The target is an AraC family transcriptional regulator from Brevibacillus, possibly a single domain of it: MKPAHRVLVDCQALLRRWPSEDELEQFKGQIAFQQLLCSLFEQTRTVEEEDSAAAIERSIEYLHEHYAEELTVQQLARQANLSVRQFTRLFKRATGKSPIGYLTAYRINRSKEELLSGGELLHTISRNSGFKDTHYFNRRFKQIVGLPPKQYARFRGYDTKIVTLHYVGLRRDYAGMATGDG

The starting binder is a nanobody, numbered sequentially along its chain: DVQLVESGGGLVQPGGSLRLSCAASGRSISSYAMGWFRQAPGKAREFVVAINRGGNTDDAVSLEGRFTISRDNAKNTVYLQINSLRPEDTAVYYCASGVLASRRLSRDPAVYLYWGQGTLVTVSS

All structures and binding outcomes here are computed predictions, not measurements.

What happens when Leu113, in the binder's CDR3 loop, is changed to Asn? The variant ranks lower than the starting design, which remains the incumbent, the best so far. Leu113 lies against the target's Lys97, Tyr102 and Ala105, whereas with Asn no reliable binding arrangement emerges. A small polar amide is probably a poor substitute for leucine on this largely nonpolar patch.

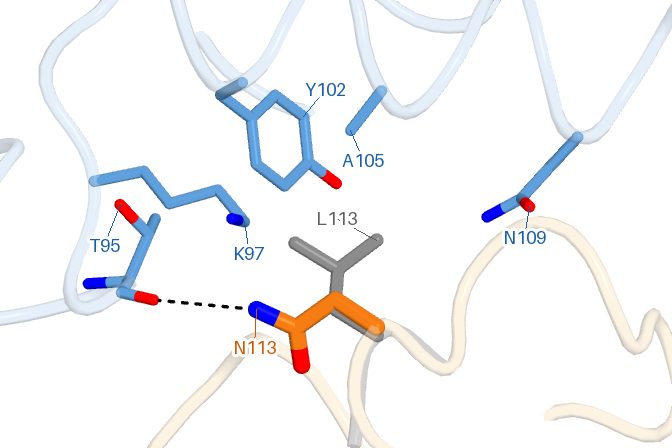
Leu113 to Asn near the target's Lys97, Tyr102 and Ala105, with the old side chain gray, the new one orange and target residues blue. Each close-up shows one of several predicted models, with close polar atoms joined by dashes; only those that persist from model to model count as bonds in the text.

How does Ala101 to Gly, also in CDR3, compare? It ranks about level, so the incumbent stays. Either residue only grazes the target's Glu57, suggesting that the alanine methyl contributes little. The binder's framework Val92 picks up a contact with target Ile162, without evident benefit.

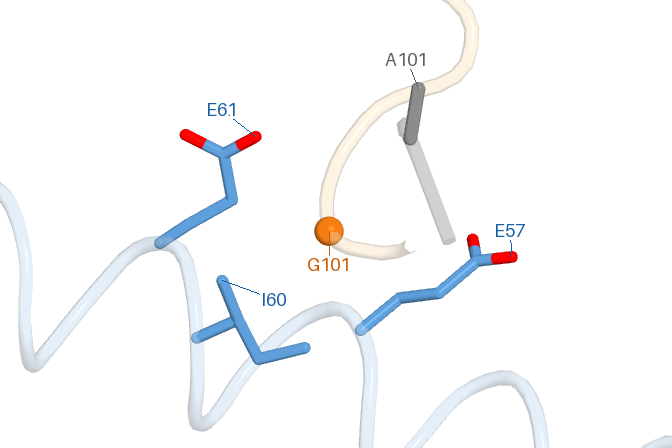
Ala101 to Gly beside the target's Glu57, Ile60 and Glu61.

Suppose a step combines Ala101 to Asp with neighboring Ser102 to Asn? The ranking hardly moves, and neither is kept. Both positions skim the target's Glu57 before and after, perhaps too lightly for the added negative charge to matter. The binder repositions, its Tyr32 hydrogen bonding to the target's Ala94 backbone and its Leu100 meeting Glu57.

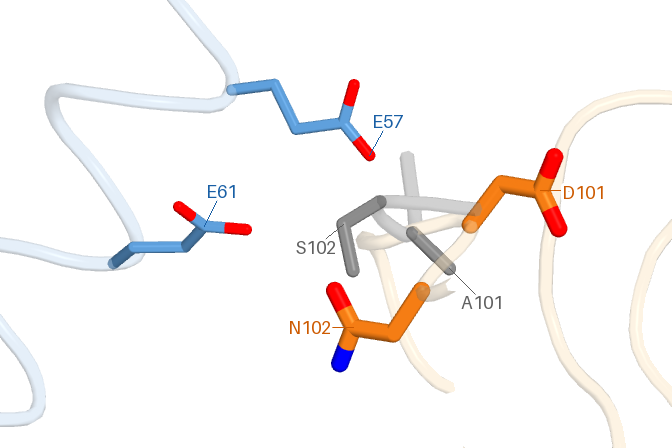
Ala101 to Asp and Ser102 to Asn, with the target's Glu57 and Glu61.

What about the opposite charge, Ala101 to Lys? This also ties with the incumbent and is set aside. Rather than pairing with the target's Glu57, the lysine brushes Arg93 and Ala94, while binder Leu100 moves from target Ala94 to Ile60. Position 101 appears too peripheral to care much about charge.

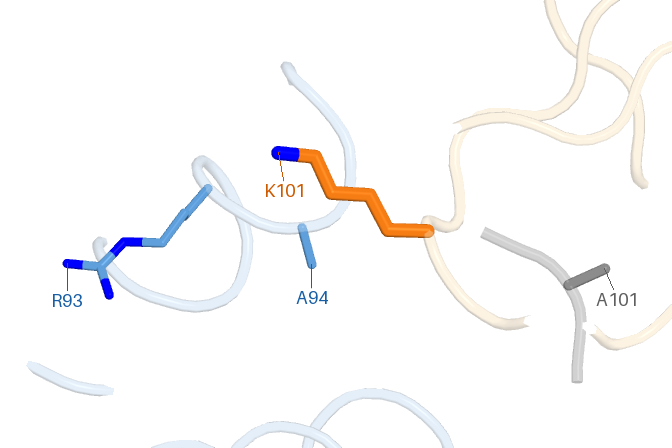
Ala101 to Lys near the target's Arg93 and Ala94, with the old binder overlaid on the new pose.

How do Ala101 to Gly and Ala110 to Asp, both in CDR3, fare together? They rank far lower, and no dependable pose is found. Since Gly101 alone was neutral, suspicion falls on Asp110. Ala110 nestles against the target's Tyr106, Asn109 and Arg110, with a backbone hydrogen bond to Asn109. A larger, charged group probably cannot fit there, even with an arginine nearby.

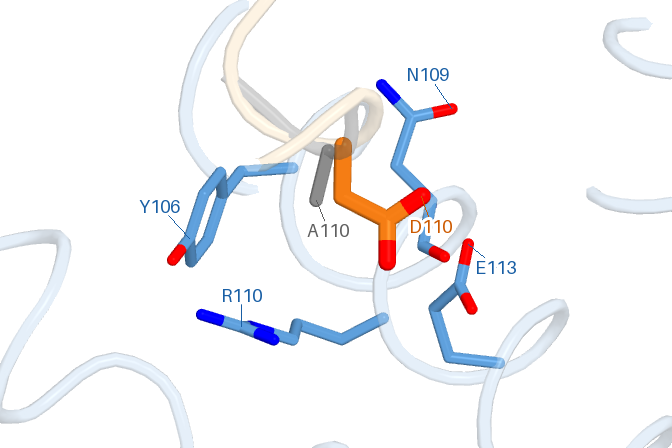
Ala110 to Asp among the target's Tyr106, Asn109, Arg110 and Glu113, with the variant overlaid on the earlier design's pose.

What does Arg27 to Leu do in CDR1? It makes no real difference to the ranking and is dropped. The arginine only just reaches the target's Gly96, and leucine has no lasting contact, so there is apparently little to lose. The binder shifts, and its Val99 leaves target Thr95.

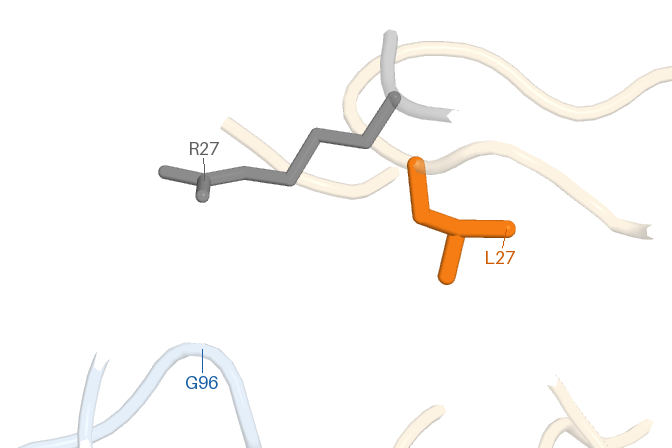
Arg27 to Leu, with the target's Gly96.

What if the binder's Ala110 becomes Ile? The design ranks far lower than the incumbent. Alanine's close fit against the target's Tyr106, Asn109 and Arg110 gives way to no trustworthy pose at all. With both a charged and a nonpolar replacement faring badly, size is the likely common problem.

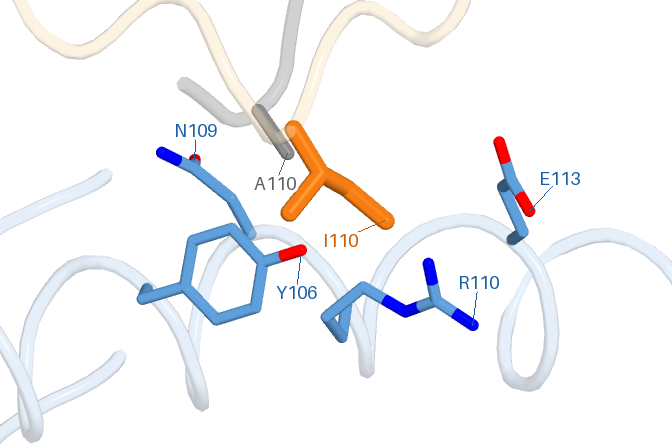
Ala110 to Ile among the target's Tyr106, Asn109, Arg110 and Glu113.

Where does Tyr114 to Lys, at the end of CDR3, place the design? It ranks lower and is discarded. Tyrosine rests against the target's Lys97, while the lysine variant cannot be placed with confidence. The replacement removes a flat packing surface and brings one positive charge toward another, and either could be responsible.

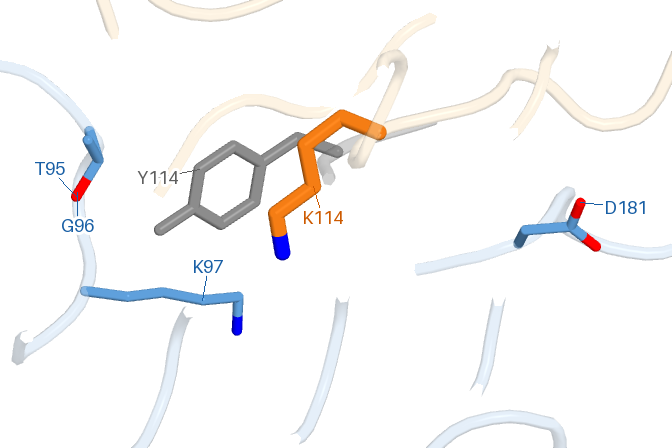
Tyr114 to Lys, with the target's Thr95, Gly96, Lys97 and Asp181.

What comes of pairing two CDR3 replacements, Val99 to Ala and Asp108 to Glu? The result is a draw, leaving the incumbent in place. Despite a shift in pose, Ala99 still touches the target's Thr95 and Tyr102, and Glu108 preserves the salt bridge to its Arg110. Each retains its predecessor's chemical character, which may explain the tolerance.

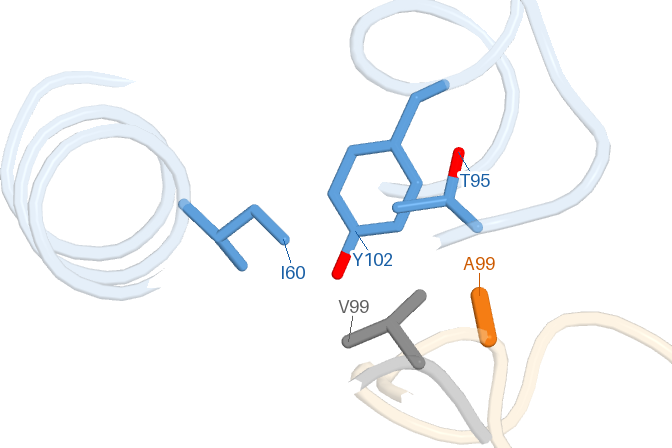
Val99 to Ala near the target's Ile60, Thr95 and Tyr102.

How does Arg104 to Lys in CDR3 turn out? It ranks higher and becomes the incumbent. Neither side chain holds a steady contact with the target, so local contacts do not explain the gain. The binder does settle differently: its Tyr32 hydrogen bonds to the target's Ala94 backbone, its framework Gln39 and Ala40 make backbone hydrogen bonds to Tyr158, and its Leu100 leaves Ala94. Any benefit is presumably indirect.

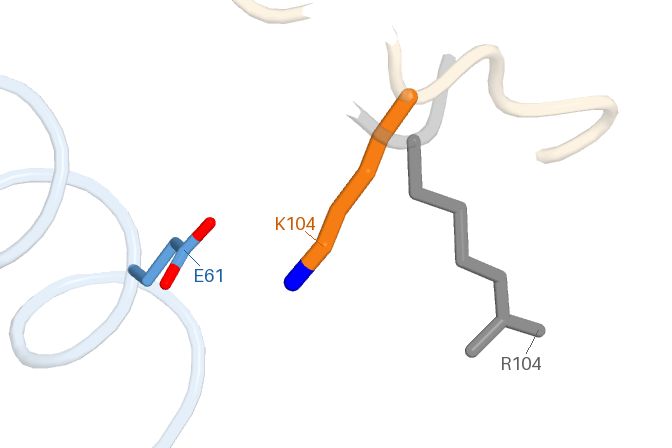
Arg104 to Lys, with the target's Glu61.

With Lys104 in place, what does Val99 to Phe bring? The design ranks higher again, and Phe99 is carried forward. Valine touched the target's Thr95 and Tyr102, whereas the ring spans Glu57, Ile60, Ala94 and Thr95, plausibly filling space that smaller residues leave open. Arg53 in the binder's CDR2 also gains a salt bridge to Glu57. The improvement comes despite the loss of the binder-to-target contacts from Tyr32 to Ala94, Gln39 to Tyr158 and Leu100 to Ile60.

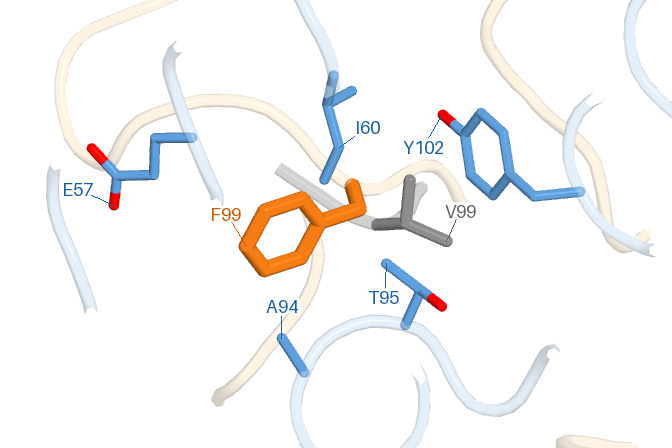
Val99 to Phe among the target's Glu57, Ile60, Ala94, Thr95 and Tyr102.

What follows from Asn56 to Arg in CDR2 together with Val111 to Lys in CDR3? The pair ranks alongside the incumbent and is not adopted. Position 56 has no persistent target contact either way. Lys111 leans on the target's His64 as valine did, perhaps through its hydrocarbon stem. The pose moves, and binder Ala110 loses touch with target Tyr106.

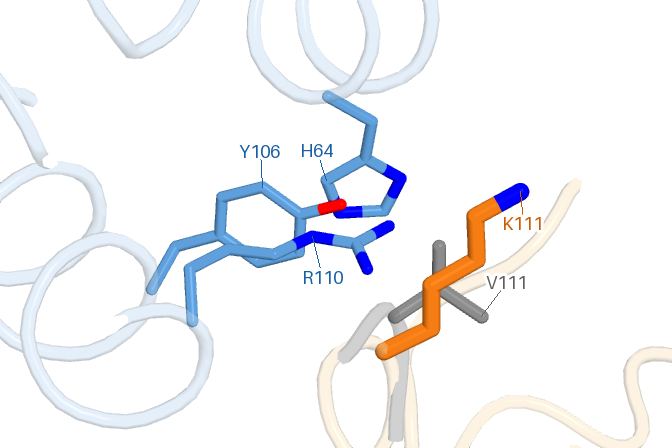
Val111 to Lys, with the target's His64, Tyr106 and Arg110.

How does a step making Ser102 to Arg and Leu113 to Ile compare? It ranks higher, and both CDR3 replacements join the incumbent. Arg102, like serine, only skims the target's Glu57. Ile113 keeps the partners leucine has by now, the target's Lys97, Tyr102, Ala105 and Tyr106, and binder Tyr32 gains a hydrogen bond to the Thr95 backbone. A more favorable charge near Glu57 or a snugger nonpolar fit could help, but neither replacement is tested alone, so the credit cannot be assigned.

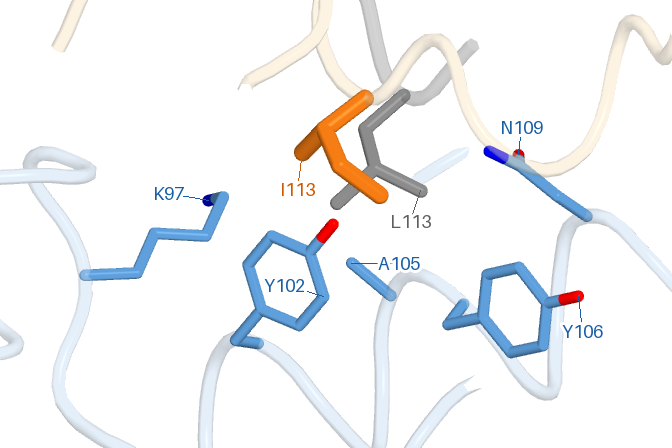
Leu113 to Ile against the target's Lys97, Tyr102, Ala105, Tyr106 and Asn109.

What does Val111 to Lys do by itself in this new incumbent? The ranking is essentially unchanged, and valine stays. Both residues contact the target's His64, consistent with a partly exposed site where lysine can lend its carbon chain and keep its charge in water.

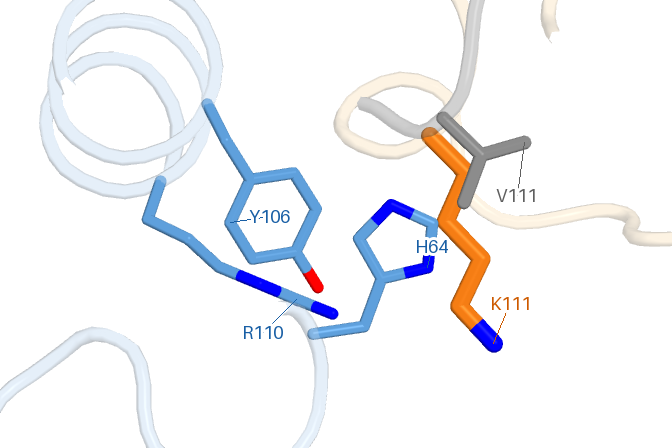
Val111 to Lys beside the target's His64, Tyr106 and Arg110.

And Arg27 to Pro, back in CDR1? It ranks neither higher nor lower to any clear degree, so arginine is retained. By now Arg27 hydrogen bonds to the backbone of the target's Arg93 and Ala94 and lies against Gly96. Proline keeps none of this, and as the binder shifts, its Tyr32 loses the bond to Thr95. These contacts seem to matter less than their appearance suggests.

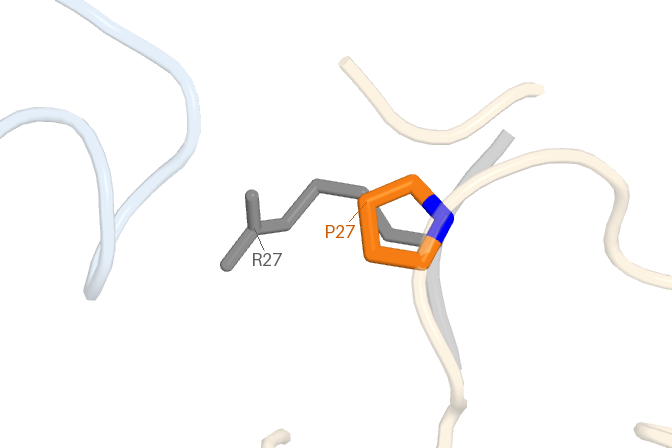
Arg27 to Pro, with the old binder overlaid on the new pose and no target residue near enough to draw.

What is the effect of Tyr114 to Phe? The variant holds even with the incumbent, which stands. Removing the hydroxyl costs a hydrogen bond to the target's Thr95 backbone, but the ring still lies on Lys97 and also meets Gly96. Taken with the lysine result, this suggests that the ring is the useful part.

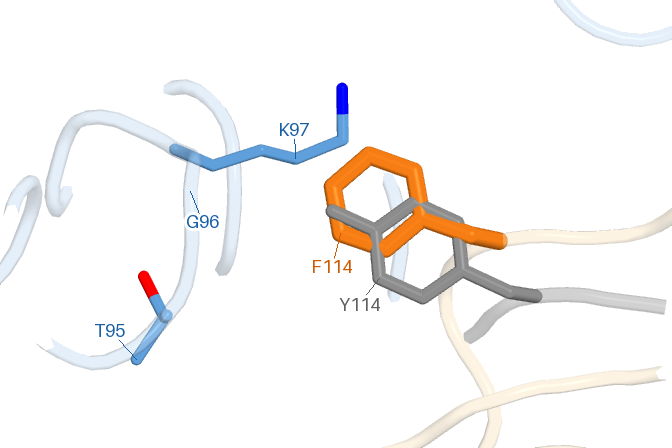
Tyr114 to Phe, with the target's Thr95, Gly96 and Lys97.

How does Ile113 to Pro fare? It ranks lower and is rejected. Of isoleucine's target partners, Lys97, Tyr102, Ala105 and Tyr106, proline keeps only Lys97. The pose changes, and the binder's Ala110 and Tyr112 both lose backbone hydrogen bonds to target Asn109, though its Tyr114 gains a bond to the Gly96 backbone. Proline probably covers too little of the patch and distorts the loop as well.

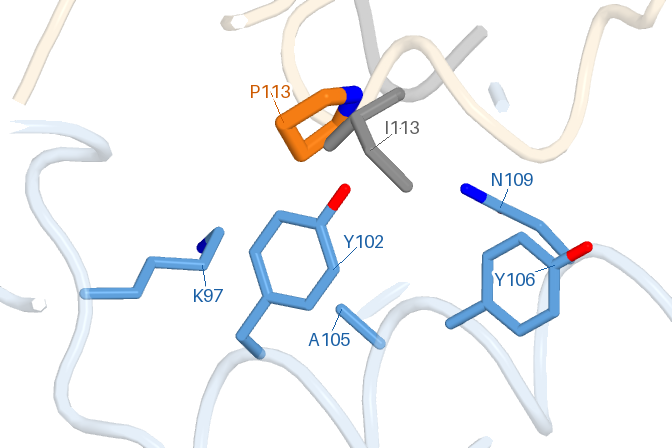
Ile113 to Pro, with the target's Lys97, Tyr102, Ala105, Tyr106 and Asn109.

The best design overall carries Val99 to Phe, Ser102 to Arg, Arg104 to Lys and Leu113 to Ile. It ranks far higher than the start, and its interface is predicted with confidence.

Its sequence is: DVQLVESGGGLVQPGGSLRLSCAASGRSISSYAMGWFRQAPGKAREFVVAINRGGNTDDAVSLEGRFTISRDNAKNTVYLQINSLRPEDTAVYYCASGFLARRKLSRDPAVYIYWGQGTLVTVSS

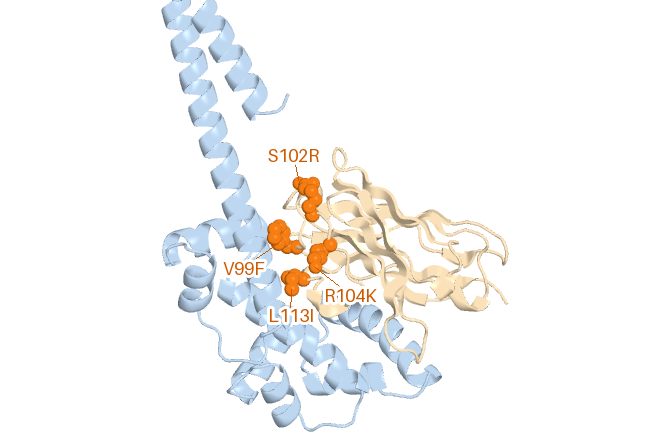
The whole final complex, with the target pale blue, the binder pale orange and the side chains that differ from the start as orange spheres.

For this target, the predictions favor an interface carried mainly by CDR3. Binder position 110 should stay small, with alanine tucked against the target's Tyr106, Asn109 and Arg110 and the loop backbone bonded to Asn109. Position 113 suits a branched nonpolar residue, Leu or Ile, over the target's Lys97, Tyr102, Ala105 and Tyr106. Position 114 favors an aromatic ring against Lys97, and position 99 does best with Phe reaching Ile60, Ala94 and Thr95.

Around this core, the modelled complex has salt bridges from the binder's Asp108, Arg53 and Arg45 to the target's Arg110, Glu57 and Glu113 respectively, although their individual worth is untested. Lys104 is favored for unclear reasons, and Arg102 only as part of a pair. Binder positions 27, 56, 101 and 111 tolerate the replacements tried. The predictions argue against Asp or Ile at 110, Asn or Pro at 113, and Lys at 114.